Client: Which surface of the target, an Ead/Ea22-like family protein, does this antibody Fv cover? Here are the starting sequences.

Target: MKGMKLYNRSTIYDLALKTFGPEAQALKLMEEAAELAAAAARNMNGLGSEVDLAGELADVEIMIEQFRLNGMGLMIDFHKQKKLERLAERLGVTYAAE

Starting design: VH: EVKLVESGGGLVKLGGSLKLSCAASGFTFSDYEMSWVRQTPEKRLELVAAINATGILEYYPDTVKGLFTISRDNAKNTLYLQMSRLKSEDTALYYCTRGLTPYYQDKVFAYWGQGTSVTVSS VL: DIVLTQSTSSLSASLGDRVTITCRASQDIDFTLSWYQQRPDGTVKLLIYYTDKLHSGVPSRFSGSGSGTDYSLTITNLEQEDIATYFCQQVLNPLSVTFGGGTKLEIK

Folding the sequences together gives this model.
């Protein structure tokens, strides 16, 4: 159960940026991306597990959420929209924005 | 209806201090980045401070870093700007602004107050 | 700092006209450009964000376009209430928020 000192996601992300600084956050993004790539490769070679891959996917998702809230939100949303439109075209369909 | 009402402006002597307030209503204040944007007598717009939804992260351009302090009281739905060691170039109309997207720090100024005037005289 | 230049500081047009206001950035700003309207009484409203996204409540006669260093705001079917000064603003880097110098629109 959440205690009196429970912090929500956005507060945790703000504290991480304030505590570690933007240079450390960029390095952490690089680290998590590399770990994800390694986990995916092991899974393709039958040497890993879906649990390990899911853990690394979660780490990258958390980093993306941090960058979204720390100034890149609209930029990420814009590029994601464009990339989804391109994916829909390759599939022969039209993207309907949610 | 989003409403932002600035107060605390006035005439102040060179080197003096002044604290501006902005009373917010019509939205969940604690969800949004808040900012102070000023308009100089030459009609130029400048961001002078921003503070994220939780109040943990503050932004200042180099021109006012160390001189202005932004703060917020989320319980009172109020934004503040403490100005110190005021110079003639700080004479401006100061607007309170709200960000566009909850929790984002995109510096998109979606809603503006009416402004409060600050005049720095020698 | 990224400099935004609105080459036209003042323009006049007739009711019903189409007008285009331009904003040029000193470097590629990757669509991070917004447009604001300041009316003569000093009220300021966001019109367009991220190049072409219409803010809630803004009439569809306002539109934005551009890429790279060159951006435009277009107003069609000009109305009396559109008498205002229009400012562009960029935020490519959150540490480098800058505004254009403004373009004052008057109705003949």
């Amino acid at each position: 159960m959440k205690g009196m000192k429970l912090y929500n996601r956005s507060t945790i992300y703000d504290l991480a940026l304030k505590t570690f600084g933007p240079e450390a956050q960029a390095l952490k993004l690089m680290e998590e991306a590399a770990e994800l790539a390694a986990a995916a490769a092991r899974n393709m070679n039958g040497l890993g597990s879906e649990v390990d891959l899911a853990g690394e996917l979660a780490d990258v998702e958390i980093m993306i959420e941090q960058f979204r809230l720390n100034g890149m939100g609209l930029m990420i949303d814009f590029h994601k929209q464009k990339k989804l439109e391109r994916l829909a075209e390759r599939l022969g369909v039209t993207y309907a924005a949610e | 209806e989003v409403k932002l009402v600035e107060s605390g402006g006035g005439l102040v002597k060179l080197g003096g201090s002044l604290k501006l307030s902005c009373a917010a209503s019509g939205f969940t204040f604690s969800d949004y980045e808040m900012s102070w944007v000023r308009q100089t007598p030459e009609k130029r717009l400048e961001l002078v401070a921003a503070i994220n939804a939780t109040g943990i992260l503050e932004y200042y351009p180099d021109t006012v870093k160390g001189l202005f302090t932004i703060s917020r009281d989320n319980a009172k739905n109020t934004l503040y700007l403490q100005m110190s060691r005021l110079k003639s170039e700080d004479t401006a109309l100061y607007y309170c602004t709200r960000g566009l997207t909850p929790y984002y720090q995109d510096k998109v100024f979606a809603y503006w107050g009416q402004g409060t005037s600050v005049t720095v005289s020698s | 700092d990224i400099v935004l230049t609105q080459s036209t500081s003042s323009l006049s047009a007739s009711l019903g006209d189409r007008v285009t206001i331009t904003c040029r950035a000193s470097q590629d700003i990757d669509f991070t450009l917004s447009w604001y309207q300041q009316r003569p009484d000093g009220t300021v409203k966001l019109l367009i964000y991220y190049t072409d996204k219409l803010h809630s409540g803004v009439p569809s006669r306002f539109s934005g376009s551009g890429s790279g260093t060159d951006y435009s705001l277009t107003i069609t079917n000009l109305e009396q209430e559109d008498i205002a000064t229009y400012f562009c603003q960029q935020v490519l880097n959150p540490l480098s928020v800058t505004f254009g110098g403004g373009t004052k629109l008057e109705i003949k």

Consultant: It covers a mostly helical surface with a short loop. VH CDR-H2 lies against the helix bearing target Asp14 and Lys18, CDR-H3 spans target Arg68 to Asp77, and VL meets target Leu74, Met75, Phe78 and His79. Numbering is sequential along each chain, not by an antibody scheme. All structures and binding effects here are computed predictions rather than laboratory measurements. Each candidate is compared with the template, the best design so far.

Client: What does VL Pro94Glu do?

Consultant: Computed binding goes down. This CDR-L3 proline only grazes target Gly71, and with glutamate the complex cannot be placed reliably. So faint a contact does not explain the drop, though the added charge may be unwelcome.

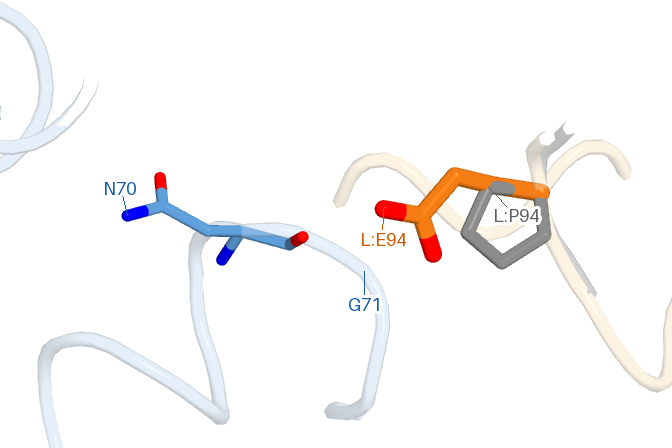
VL Pro94Glu near target Asn70 and Gly71, with the old side chain gray, the new one orange and target residues blue. In every panel, a dashed line is a polar contact in that particular model; the discussion ignores those that don't recur across predictions.

Client: And VH Tyr103Ile, in CDR-H3?

Consultant: It scores level with the template. Tyrosine brushes target Ser10 and Leu69, while isoleucine rests against Leu69, and VL Pro94 closes on target Gly71. The aromatic ring seems dispensable, but the template stays.

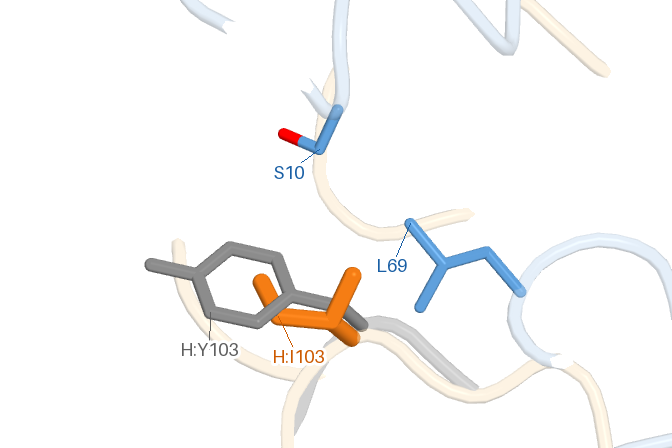
VH Tyr103Ile beside target Ser10 and Leu69.

Client: How does VL Tyr50Met fare?

Consultant: Computed binding goes up, making this the template. In CDR-L2, methionine covers the same target residues as tyrosine: Leu74, Met75 and Phe78. Around it, VH Leu100 gains contact with target Leu74, VL Thr32 with Met75, and VL Pro94 with Gly71. A flexible, nonpolar side chain may let its neighbors settle closer to this greasy patch.

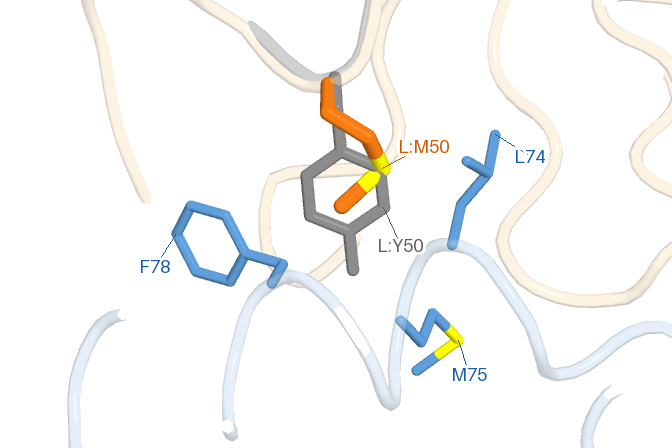
VL Tyr50Met with target Leu74, Met75 and Phe78.

Client: What about VL Lys53Arg, in the same loop?

Consultant: Computed binding holds steady. Lysine has no lasting contact, whereas arginine reaches target Phe78. Arginine can lie well against an aromatic ring, but that is not enough to change the template.

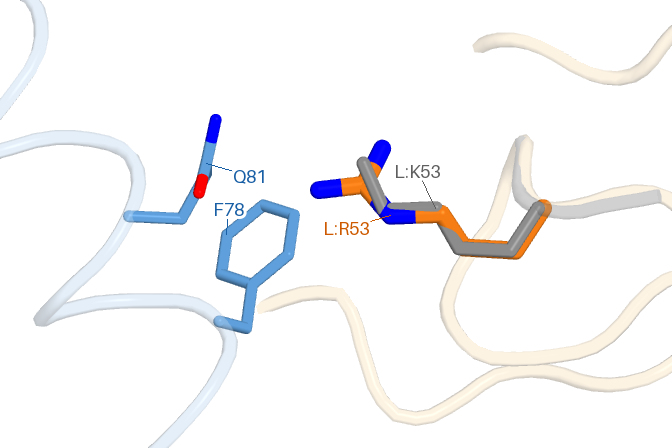
VL Lys53Arg near target Phe78 and Gln81.

Client: And VH Thr101Ile?

Consultant: It scores about the same and is not kept. This CDR-H3 position goes from skimming target Leu74 to pressing against it, while VH Leu100 loses its hold there. One hydrophobic contact apparently replaces another.

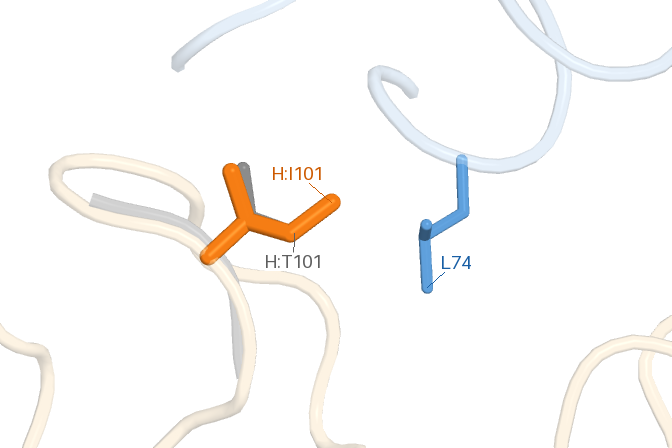
VH Thr101Ile beside target Leu74.

Client: What happens with VL Pro94Asn?

Consultant: There is no real change in computed binding, so proline stays. Its contact with target Gly71 gives way to a light touch on Asn70 and Gly71. Proline itself therefore seems unnecessary, although the earlier glutamate was tested on a different template.

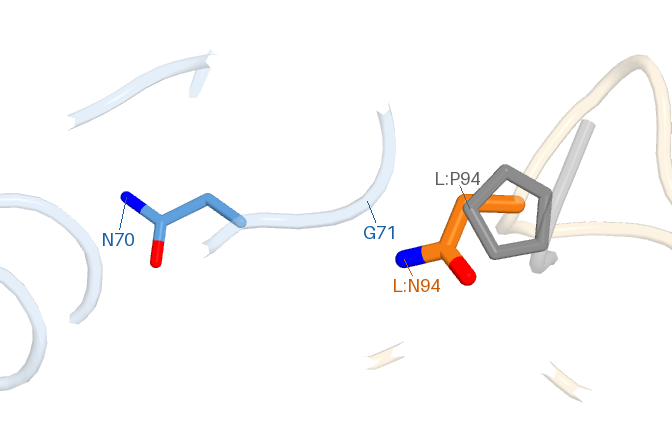
VL Pro94Asn near target Asn70 and Gly71.

Client: How about VH Leu57Lys + VH Tyr103Trp + VL Phe31Ile?

Consultant: That candidate scores far below the template and has no dependable binding arrangement. In the template, VH Leu57 in CDR-H2 lies against target Asp14 and Lys18, VH Tyr103 grazes Ser10 and Leu69, and VL Phe31 in CDR-L1 meets Phe78. Lysine might repel target Lys18, tryptophan might crowd the site, and isoleucine gives up an aromatic pairing. These effects cannot be separated.

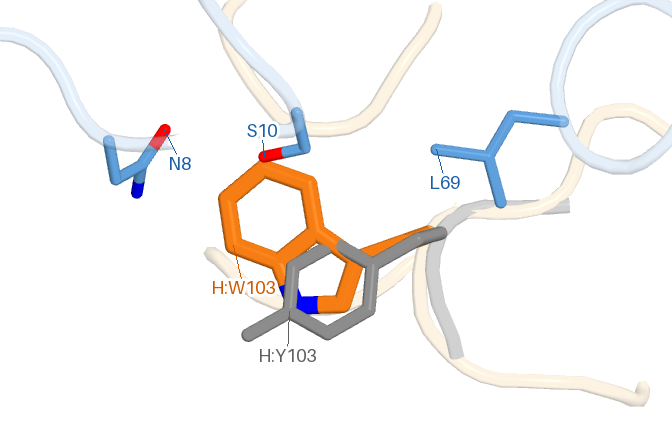
VH Tyr103Trp laid onto the template's pose, near target Asn8, Ser10 and Leu69.

Client: And VL Leu92Ile, in CDR-L3?

Consultant: Computed binding is essentially unchanged, and leucine remains. Both isomers only just reach target Met75, so moving the branch point probably matters little.

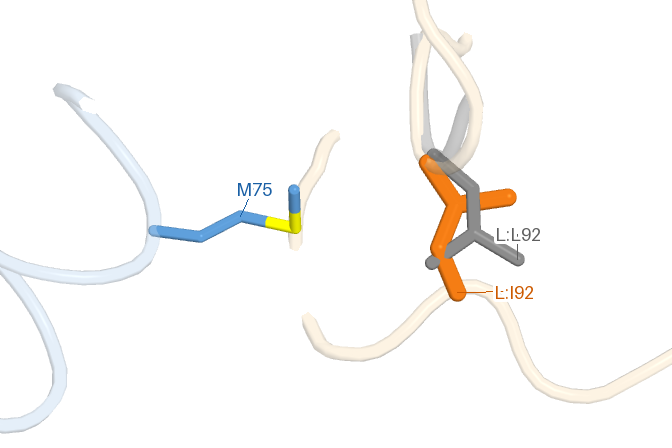
VL Leu92Ile beside target Met75.

Client: What comes of VH Thr101Ile + Tyr103Leu + Gln105Lys, all in CDR-H3?

Consultant: This scores above the template, and all three carry forward. VH Lys105 keeps glutamine's hydrogen bonds to target Asn70 and the Leu69 backbone, and adds a salt bridge to Asp14. VH Asp106 gains contact with target Gly71 and Gly73, including a hydrogen bond to the Gly73 backbone. VH Ile101 again displaces Leu100 from target Leu74, and VH Leu103 stays peripheral. Since Thr101Ile alone was neutral, the new charge pair is a plausible cause, but no candidate isolates it.

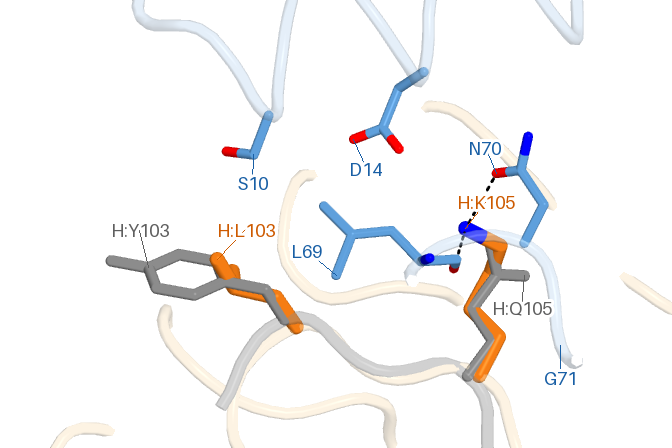
VH Gln105Lys and Tyr103Leu with target Ser10, Asp14, Leu69, Asn70 and Gly71.

Client: And VH Thr54Leu + Ile56Leu + Leu100His?

Consultant: Computed binding goes down sharply. In CDR-H2, Leu54 touches target Thr11 but cannot make threonine's hydrogen bond to Asp14. VH Leu56 keeps contact with target Leu15 and has a backbone hydrogen bond to Lys18, but leaves Asp14. In CDR-H3, His100 loses even a faint touch on target Leu74, and VH Asp106 lets go of Gly71 and Gly73. Stripping partners from target Asp14 may contribute, but the mutations share the outcome.

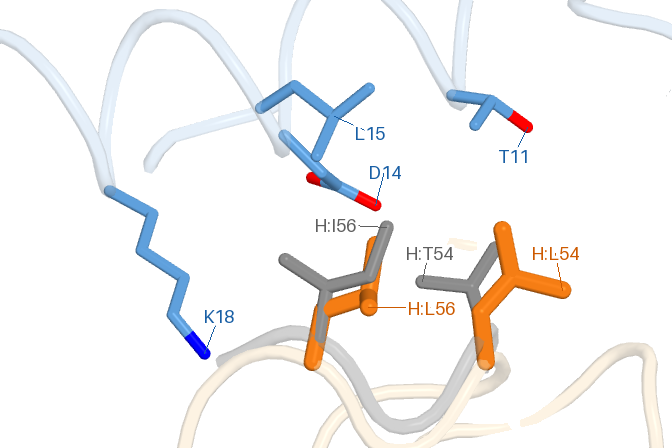
VH Ile56Leu and Thr54Leu with target Thr11, Asp14, Leu15 and Lys18.

Client: What does VH Thr54Asn do?

Consultant: It scores alongside the template, which stands. Asparagine preserves the hydrogen bond to target Asp14 and adds one to Thr11, while VH Leu103 settles against Ser10. Another small hydrogen-bond donor seems acceptable, though the extra bond brings no predicted gain.

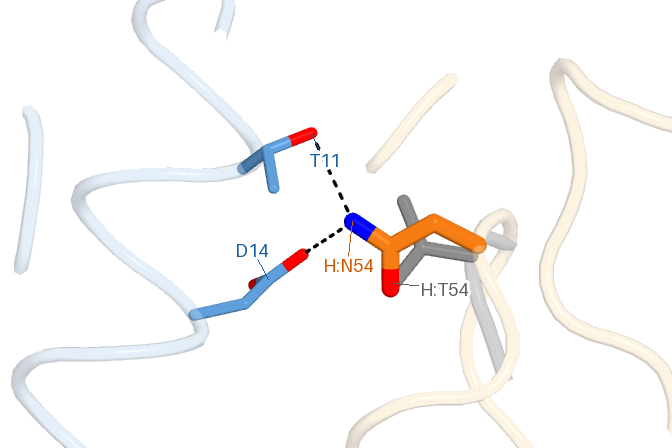
VH Thr54Asn with target Thr11 and Asp14.

Client: How does VH Thr54Ala + Leu103Tyr + Asp106Tyr compare?

Consultant: It falls far below the template, and its position on the target is uncertain. Alanine cannot supply the side-chain hydrogen bond to target Asp14. VH Asp106 nestles against target Gly71, Gly73 and Leu74, bonding to the backbone of the last two, where tyrosine may be too bulky. Tyrosine at VH 103 was accommodated in earlier templates, so the other two mutations are likelier suspects.

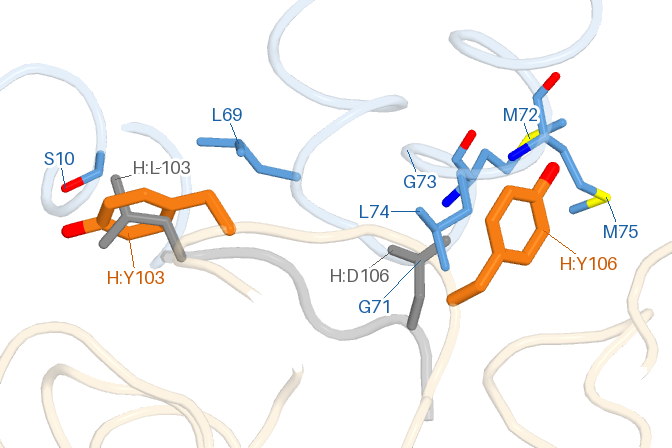
VH Asp106Tyr and Leu103Tyr laid onto the template's pose, near target Ser10, Leu69 and Gly71 through Met75.

Client: And VH Asn52Ser, in CDR-H2?

Consultant: Computed binding goes up, and this becomes the template. Serine keeps asparagine's hydrogen bond to target Asp14. VH Thr54 now meets target Thr11, VH Leu57 reaches Leu17, and VH Leu103 contacts Ser10, although VH Lys105 and Asp106 sit less snugly against Asn70 and Gly73, respectively. The shorter donor may let the loop draw nearer the helix.

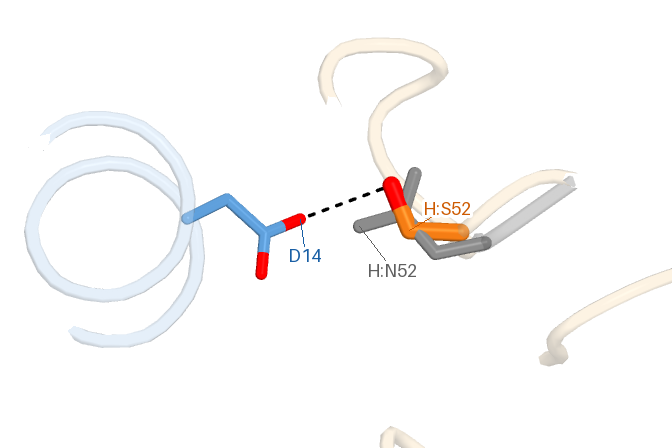
VH Asn52Ser with target Asp14.

Client: What about VH Ser52Thr + VH Tyr104Asp + VL Thr32Val?

Consultant: The result is a large drop in computed binding. VH Thr52 still bonds to target Asp14. In CDR-H3, however, Tyr104 lies across target Arg68, Leu69, Gly73 and Leu74 and hydrogen-bonds to Asp77, whereas aspartate only skims that area. VH Asp106 loses its bonds to the target backbone, and VL Val32 in CDR-L1 eases away from Met75. Trading a broad ring for a negative charge near target Asp77 looks costly, though it is not tested alone.

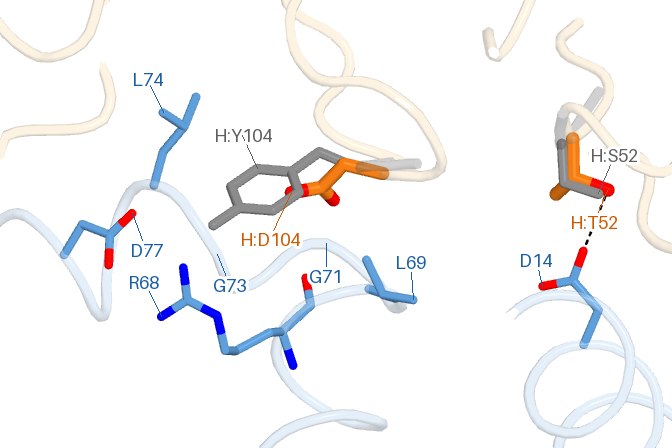
VH Tyr104Asp and Ser52Thr with target Asp14, Arg68, Leu69, Gly73, Leu74 and Asp77.

Client: And VH Thr54Tyr + VH Ile56Tyr + VL Met50Trp?

Consultant: It scores far below the template, with no trustworthy placement. In the template, VH Thr54 and Ile56 fit against the helix from target Thr11 to Lys18, and VL Met50 against Leu74 and Phe78. Large rings may crowd either site, but which mutation matters is unresolved.

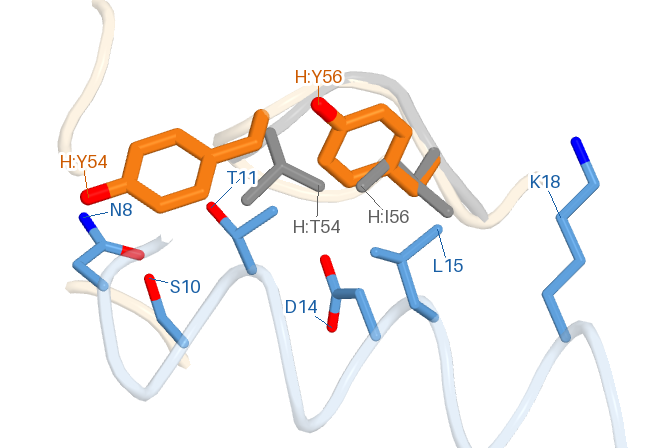
VH Ile56Tyr and Thr54Tyr laid onto the template's pose, near target Thr11, Asp14, Leu15 and Lys18.

Client: Which design is best overall?

Consultant: The one carrying VL Tyr50Met and VH Asn52Ser + Thr101Ile + Tyr103Leu + Gln105Lys. Its computed binding is far above the start's, and its interface is predicted with confidence.

Final design: VH: EVKLVESGGGLVKLGGSLKLSCAASGFTFSDYEMSWVRQTPEKRLELVAAISATGILEYYPDTVKGLFTISRDNAKNTLYLQMSRLKSEDTALYYCTRGLIPLYKDKVFAYWGQGTSVTVSS VL: DIVLTQSTSSLSASLGDRVTITCRASQDIDFTLSWYQQRPDGTVKLLIYMTDKLHSGVPSRFSGSGSGTDYSLTITNLEQEDIATYFCQQVLNPLSVTFGGGTKLEIK

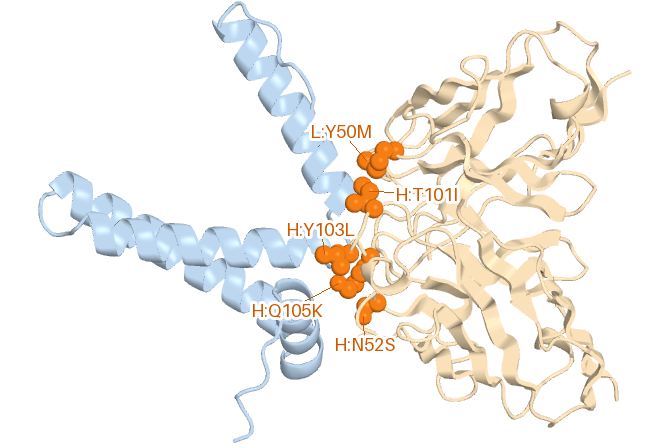
The whole final complex, target pale blue and binder pale orange, with side chains that differ from the start as orange spheres.

Client: So what does this target want from a binder?

Consultant: The predictions favor surrounding target Asp14 with small hydrogen-bond donors, serine at VH 52 and threonine or asparagine at VH 54, plus lysine at VH 105. Aliphatic VH Ile56 and Leu57 cover the adjoining helix. VH Tyr104 supplies a ring and a hydroxyl for the stretch from target Arg68 to Asp77, while compact VH Asp106 bonds to its backbone.

Target Leu74, Met75 and Phe78 favor largely nonpolar cover, with flexible methionine at VL 50, supported by VL Phe31, VL Thr32 and VH Val108. VL Asp30 adds a hydrogen bond to target His79. Modest swaps at VH 101 and 103 or VL 53 and 92 make little predicted difference.

The predictions argue against glutamate at VL 94. More tentatively, because these changes come in combinations, they disfavor removing donors to target Asp14, giving up VH Tyr104, and forcing large rings into VH 54, 56 and 106 or tryptophan into VL 50.